# Changing a minibinder against an Escherichia coli DUF4760 protein

The target was the DUF4760 domain-containing protein from Escherichia coli.

Target sequence: MQYIESLHTLKQVHRSGKSFRSYVFPCDGCIITDEEMAERRKFQYILNFYERVAVSIREGIYDEKMIKRTSYTTVVETYDIAEPLIKAIRESINSDTTYQEFEWLVRRWKANPLRKNESEFK

Starting minibinder sequence: NRELKILKTKKKELLADKKSYTTLVFLLSQYMQRLLDLKKKKKKKGESTKEVDKAYKKAKAYYQDMINNDLKPVNEEIKEVDKLIKEVEAAQ

Modelled complex:
């Protein structure tokens, strides 16, 4: 429920054309609405979800090949949509490591994209 | 060694959660400060601060909720996982 709702919210905001950066750096004099506050928390939820997934893949807890086969497009697309938000967050808190595990996973999968027969070669 | 790997992975996941909650708390505090600055500007212009005061109260409520219901519990979980890791290491 919360994962699906949060992912939907991220994609919905993306389709609307609203700047993800504006959730970190609101315009001068702007007041954040109740809806925007709720959206920001949902963005945090989905980013943290994929950060945890990436950790479990890196540490060998999850079956990477199975997850890649079933979730490649969603994971990569979600990161690409959220990248401006991640960059704004890093800028705001002066950290270049925030969500670095999610980034690591996406870069790893982009370097070796999903292919028809990849699951047959362990 | 599998049990240690699972515990250490859980700790890394909890540390990621903590970093995420700390980030949101920081963003809320920055926003709250900007609202206080906006209030001062409106007072100098003789404008109403009612809307800004309402927004500040809501931001503070979110801030306190994050502290009490997200950050404190994750810190407690990290302490418990750390305790378990040390116990397993000492038994080896």

Every structure and effect on binding described here was predicted by computer rather than measured.

## 1. T9F/Q30T

T9F/Q30T, both in the binder's first helix, was predicted to impair binding. Binder Thr9 had rested against target Glu59 and Ile61, whereas the bulkier Phe9 met only Ile61. The short Thr30 lost the hydrogen bond that binder Gln30 had made to target Ser92. Either change could have been responsible, and the starting design remained the incumbent.

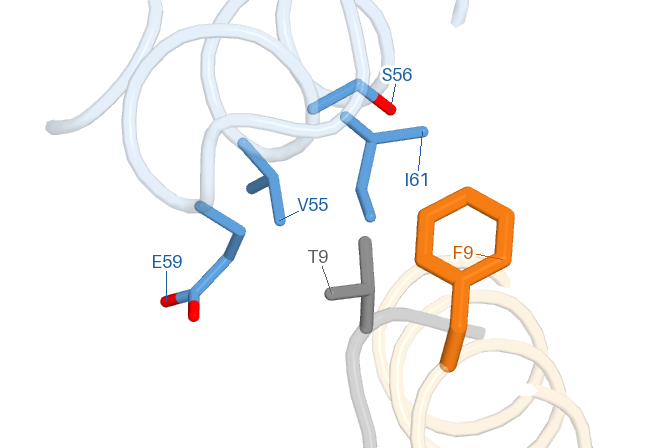
T9F, with the old side chain in gray, the new one in orange, and target Val55, Ser56, Glu59 and Ile61 in blue. The close-ups each come from a single predicted structure, whose polar contacts are dashed; the text follows the consensus of the predictions, so the two can differ.

## 2. R34Y/L35Q

With R34Y/L35Q, predicted binding was greatly reduced. Further along the first helix, Arg34 had lain against target Pro26, while binder Leu35 had only grazed target Ile31. The variant could not be placed reliably on the target, so its contacts offered no explanation. It was discarded.

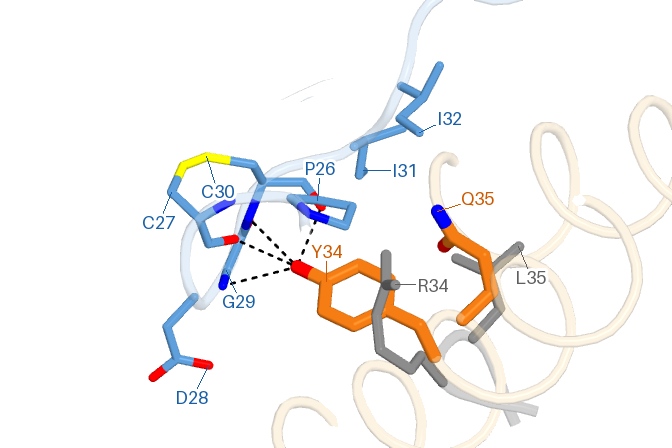
R34Y/L35Q beside the target stretch from Pro26 to Ile32.

## 3. L24E

L24E was predicted to improve binding. Midway along the first helix, Leu24 had leaned on target Gln44. Glu24 instead formed a salt bridge with target Arg40, suggesting that its longer, negatively charged side chain reached a partner that leucine had missed. This variant became the incumbent.

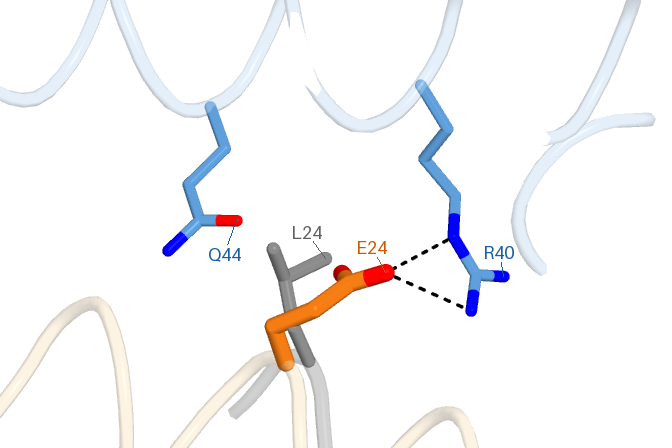
L24E with target Arg40 and Gln44.

## 4. E24A

The E24A variant was predicted to bind far worse. Trimming the side chain to a methyl group removed the salt bridge to target Arg40 and left only a glancing contact with target Gln44. The position apparently needed enough length to span the gap between the helices. Glu24 stayed.

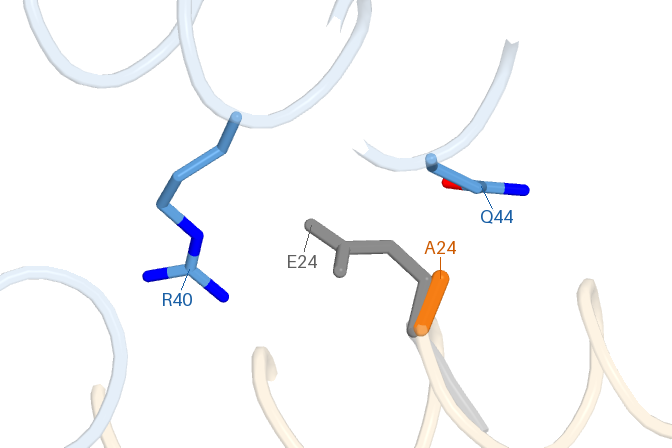
E24A with target Arg40 and Gln44.

## 5. F26K/L27F/R34Y

Predicted binding improved with F26K/L27F/R34Y, and all three first-helix changes were carried forward. Binder Lys26 lay against target Ile93, as phenylalanine had. Where Leu27 had hardly reached the target, the larger Phe27 settled against target Val24, Ile32, Met37 and Arg40.

Binder Tyr34 kept the contact with target Pro26 and added hydrogen bonds to the backbone of Cys27, Gly29 and Cys30 in the same loop. Loops often leave backbone groups free for such bonds, although no single change could be credited. R34Y had also appeared in variant 2, a reminder that a combination's outcome need not apply to each member.

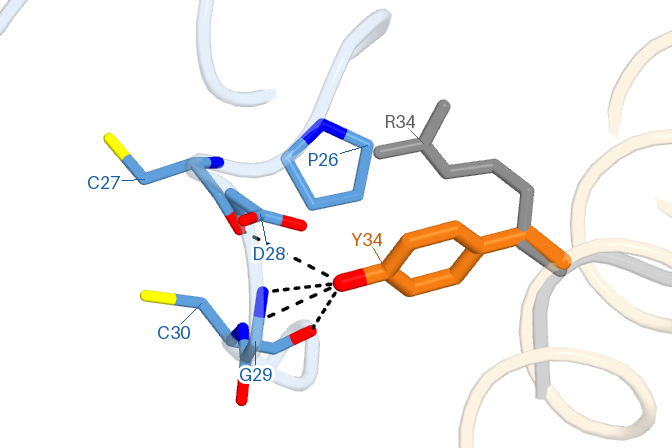
R34Y beside the target loop from Pro26 to Cys30.

## 6. E13F

E13F reduced predicted binding and was dropped. In the first helix, Glu13 had lain along target Arg52 and Val55 and hydrogen-bonded to target Ser56. Phe13 touched Val55 and Ser56 but gave up both the hydrogen bond and the Arg52 contact. A rigid ring may have fitted this partly polar surface poorly.

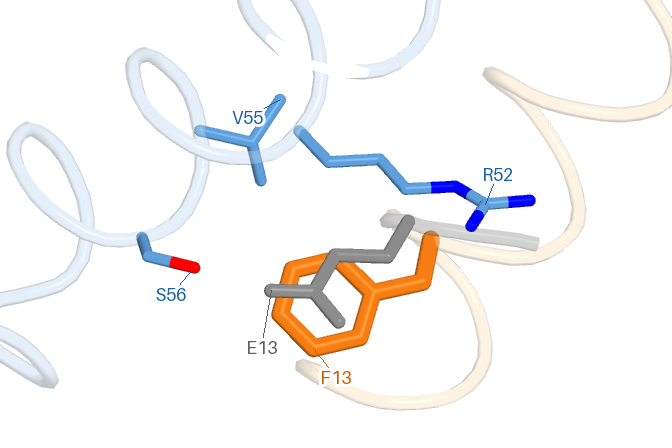
E13F with target Arg52, Val55 and Ser56.

## 7. Y34L/E51Y/A55F

Y34L/E51Y/A55F was predicted to impair binding severely, and the incumbent stood. The binder adopted a different pose, with Leu34 away from the target loop that Tyr34 had held. On the second helix, Ala55 had sat against target Ile31, which binder Glu51 had just brushed. Now binder Tyr51 hydrogen-bonded to target Asp63, and binder Phe55 met target Ile61, Tyr62 and Asp63. Crowding near Ile31, loss of the loop bonds, or both may have displaced the binder.

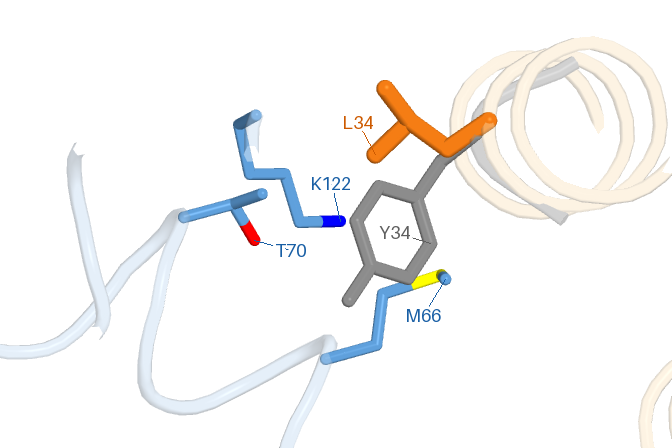
Y34L, with the old binder laid onto the new pose, near target Met66, Thr70 and Lys122.

## 8. E24M

E24M left predicted binding essentially unchanged. Met24 could not form a salt bridge, but it lay against target Arg40 and Gln44, while binder Phe27 lost its contact with Arg40. Taken with the leucine and alanine results, this suggested that reaching Arg40 with a long, flexible side chain mattered more than charge. The incumbent kept Glu24.

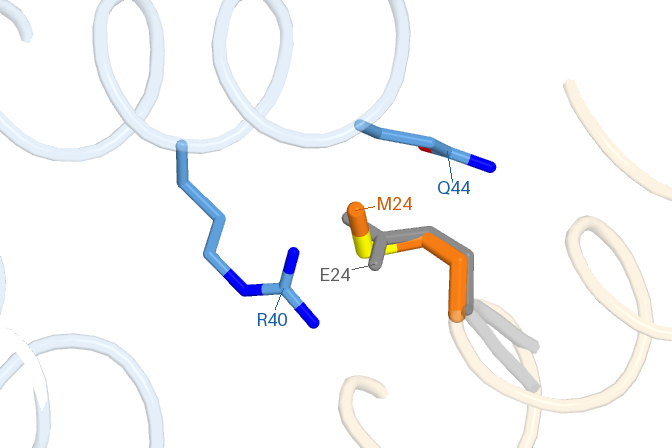
E24M with target Arg40 and Gln44.

## 9. K5I/K26I

The K5I/K26I variant was predicted to bind about as well as the incumbent and was not adopted. Near the binder's N terminus, Lys5 had hydrogen-bonded to the backbone of target Glu59 and touched target Gly60 and Ile61; Ile5 scarcely reached that patch. Binder Ile26 still met target Ile93, a contact that lysine's hydrocarbon stem had also supplied.

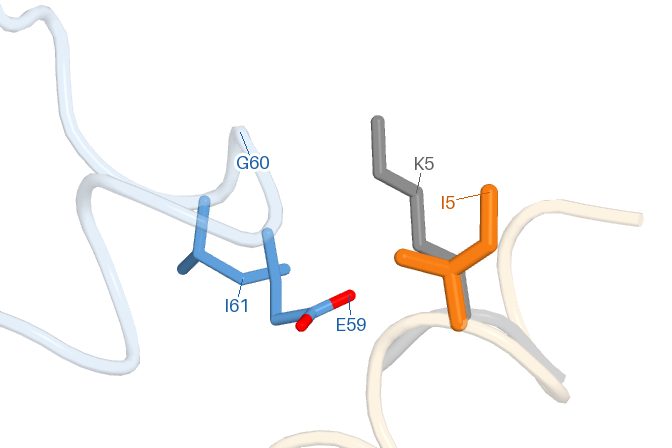
K5I with target Glu59, Gly60 and Ile61.

## 10. K5V

K5V made no appreciable difference to predicted binding. The short, nonpolar Val5 lost the backbone hydrogen bond and only skimmed target Glu59 and Ile61. This isolated change suggested that binder Lys5 contributed little at the edge of the interface, though it was retained.

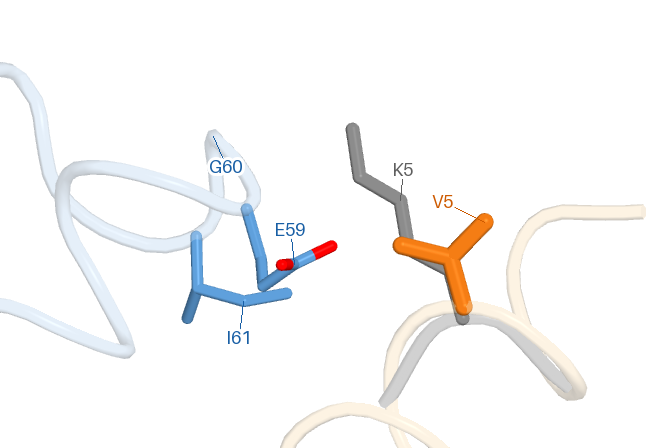
K5V with target Glu59, Gly60 and Ile61.

## 11. T9R/Y31I

Predicted binding fell sharply with T9R/Y31I, and neither first-helix change was kept. Binder Arg9 touched target Ile61 but no longer Glu59. Binder Tyr31 had rested on target Ile32 and Met37 and hydrogen-bonded to the Ile32 backbone. Its replacement, lacking a hydroxyl, touched target Pro26 and Ile32 but lost that bond and the Met37 contact. Either site could have accounted for the drop.

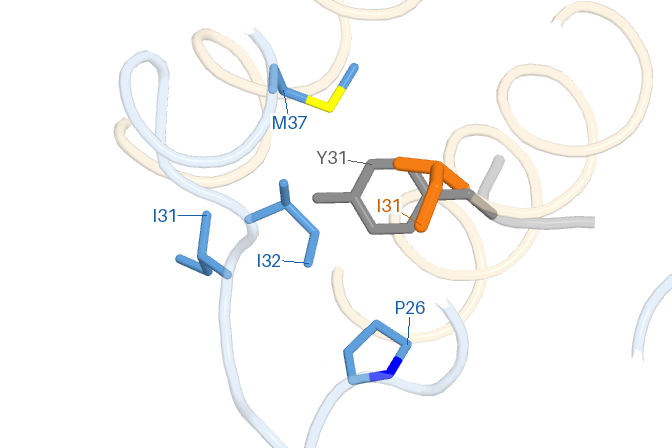
Y31I with target Pro26, Ile31, Ile32 and Met37.

## 12. I6L

With I6L, predicted binding was effectively unchanged. Early in the first helix, Leu6 settled against target Ile61, which binder Ile6 had only grazed. The added hydrophobic contact was perhaps too peripheral to matter, and Ile6 stayed.

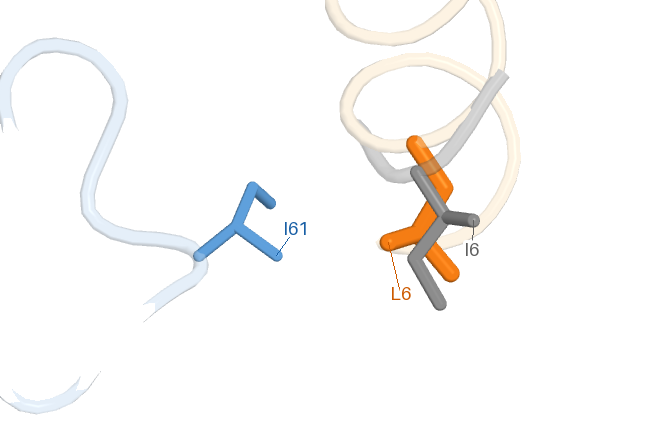
I6L with target Ile61.

## 13. K12E

K12E was predicted to leave binding much as it was. Reversing this first-helix charge broke the salt bridge to target Glu59, leaving Glu12 in faint contact with target Val55. Exposed salt bridges often gain little over interactions with water, which may explain the tolerance. The incumbent kept Lys12.

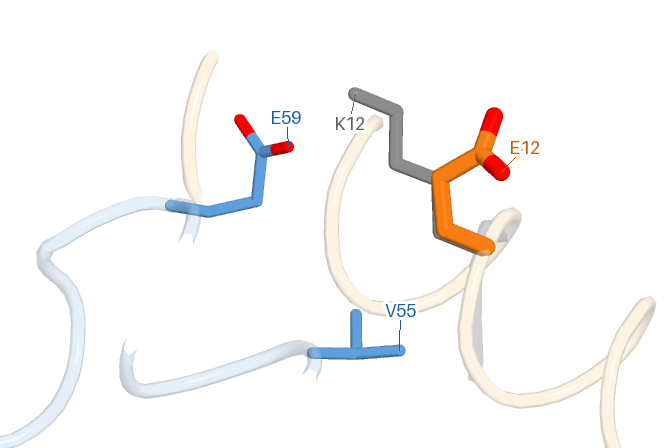
K12E with target Val55 and Glu59.

## 14. E13I/T23D

The E13I/T23D variant was predicted to bind better and became the incumbent. In the first helix, Ile13 gave up the hydrogen bond to target Ser56 but, unlike Phe13, stayed against both target Arg52 and Val55. Binder Asp23 kept the contact with target Ile93 and gained a hydrogen bond to Thr98 in the adjoining loop.

Nearby, binder Lys19 bonded to target Ser95 and binder Lys26 to the Ile93 backbone, although other hydrogen bonds, including those from binder Ser20 to target Gln44, were lost. The gain could have come from a better nonpolar fit at 13, the rearranged polar network around 23, or both.

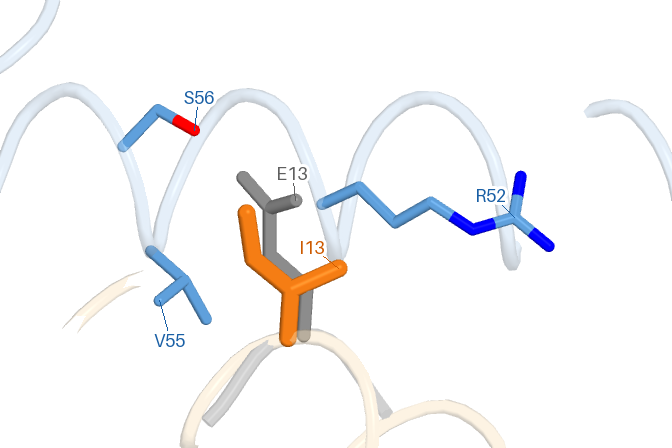
E13I with target Arg52, Val55 and Ser56.

## 15. K12R/Y34Q

Predicted binding held roughly steady with K12R/Y34Q, which was not adopted. Binder Arg12 preserved the positive charge and the salt bridge to target Glu59. Binder Gln34 made no lasting contact, whereas Tyr34 had touched target Pro26 and bonded to the target Cys30 backbone. Tyrosine's hold on that loop therefore seemed dispensable in this setting.

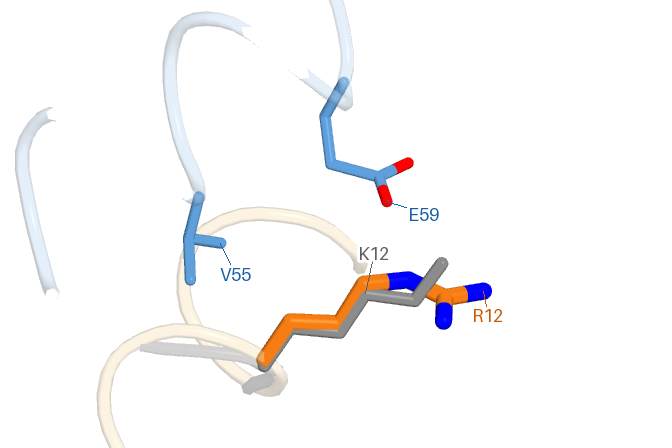
K12R with target Val55 and Glu59.

## 16. D23N/Y62M

D23N/Y62M left predicted binding about the same, so the incumbent stood. Binder Asn23 maintained the contact with target Ile93 and the hydrogen bond to target Thr98, suggesting that a charge was unnecessary there. On the second helix, Met62 covered target Met37 and Arg41 as tyrosine had, but without its hydrogen bond to target Gln44.

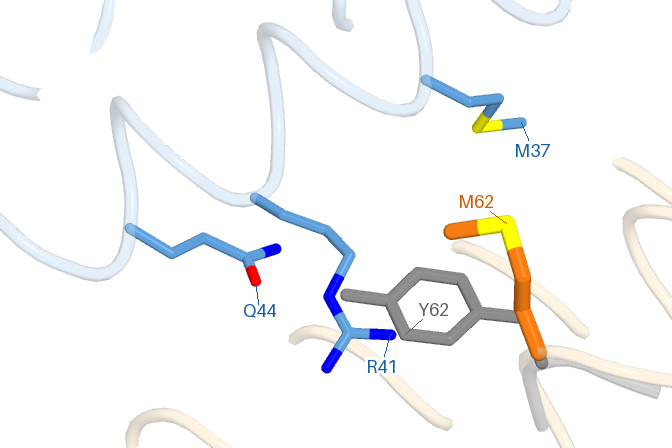
Y62M with target Met37, Arg41 and Gln44.

## 17. L38F/D65N

L38F/D65N had no clear effect on predicted binding and was set aside. Late in the first helix, the larger Phe38 reached target Ile31 as well as Gly29. On the second, neutral Asn65 lost the salt bridge to target Arg41. The effects may both have been small, or they may have cancelled.

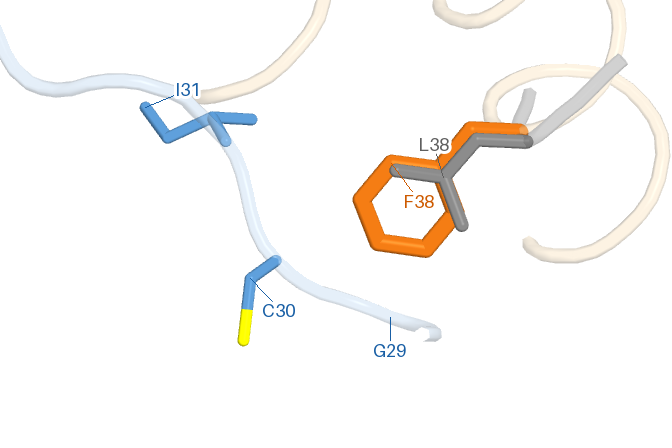
L38F with target Gly29, Cys30 and Ile31.

## 18. F27Q/Q30H

With F27Q/Q30H, predicted binding was essentially unchanged, and neither change was kept. Binder Gln27 lay against target Ile89 instead of Val24 and Arg40, so an aromatic ring did not appear essential. Binder His30, another polar side chain, reproduced glutamine's hydrogen bond to the backbone of target Ser92.

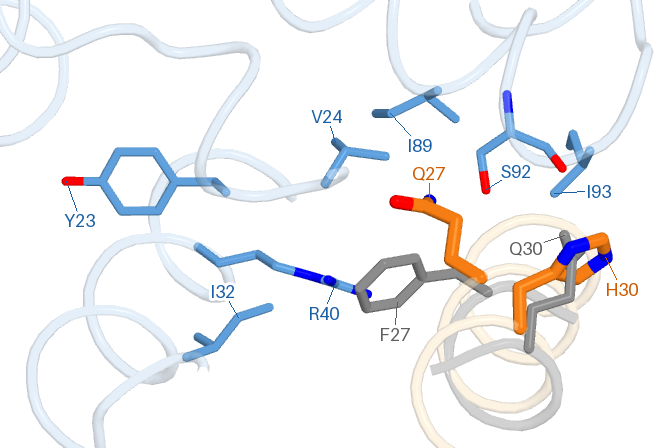
F27Q/Q30H with target Val24, Arg40, Ile89, Ser92 and Ile93.

## 19. F27L/Y34M/Y62S

The F27L/Y34M/Y62S variant was predicted to bind much like the incumbent, which stayed in place. Binder Leu27 kept the contacts with target Val24 and Arg40 and added target Ile89 and Ile93. Binder Met34 still met target Pro26 but lost the backbone bond, and the small binder Ser62 hardly reached target Arg41. Nonpolar contact around position 27 may have offset the losses.

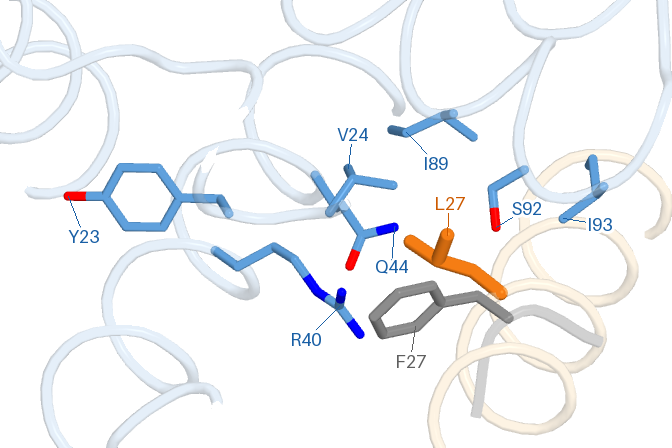
F27L with target Val24, Arg40, Ile89 and Ile93.

## The resulting design

Variant 14 was the best overall. It carried E13I/T23D/L24E/F26K/L27F/R34Y, had a confidently modelled interface, and was predicted to bind far better than the starting design.

Final sequence: NRELKILKTKKKILLADKKSYTDEVKFLSQYMQYLLDLKKKKKKKGESTKEVDKAYKKAKAYYQDMINNDLKPVNEEIKEVDKLIKEVEAAQ

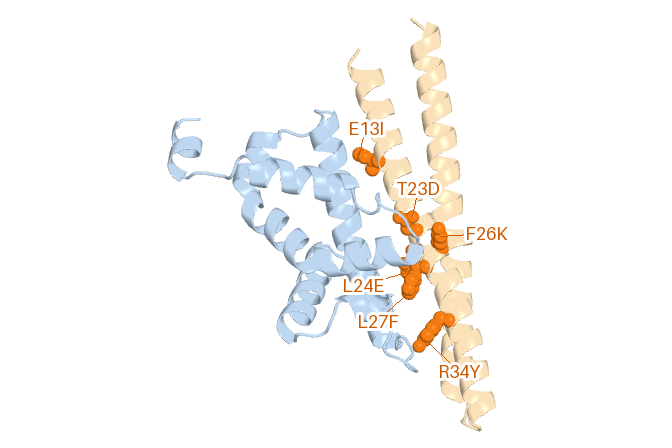
The whole final complex, with the target in pale blue, the binder in pale orange, and side chains that differ from the start as orange spheres.

## What this target wants from a binder

The predictions favored a binder whose first helix carried most of the interface. The clearest preference was at binder position 24, for a long side chain such as glutamate or methionine that reached target Arg40. They also favored, as a pair, isoleucine at 13 against target Arg52 and Val55 and a small hydrogen-bonding residue at 23 facing target Thr98. Binder Lys26, Phe27 and Tyr34 helped as a group, near target Ile93, Val24 and Pro26 respectively, yet each was replaceable in some combination.

Binder positions 5, 6 and 12 were tolerant, and second-helix positions 62 and 65, facing target Arg41, appeared so in combined changes. The predictions argued directly against alanine at 24 and phenylalanine at 13. Less directly, because the changes came in groups, they favored keeping binder Thr9 beside target Glu59 and Ile61, binder Tyr31 bonded to the target Ile32 backbone, and binder Leu35, while avoiding bulky rings at binder positions 51 and 55 beside target Ile31.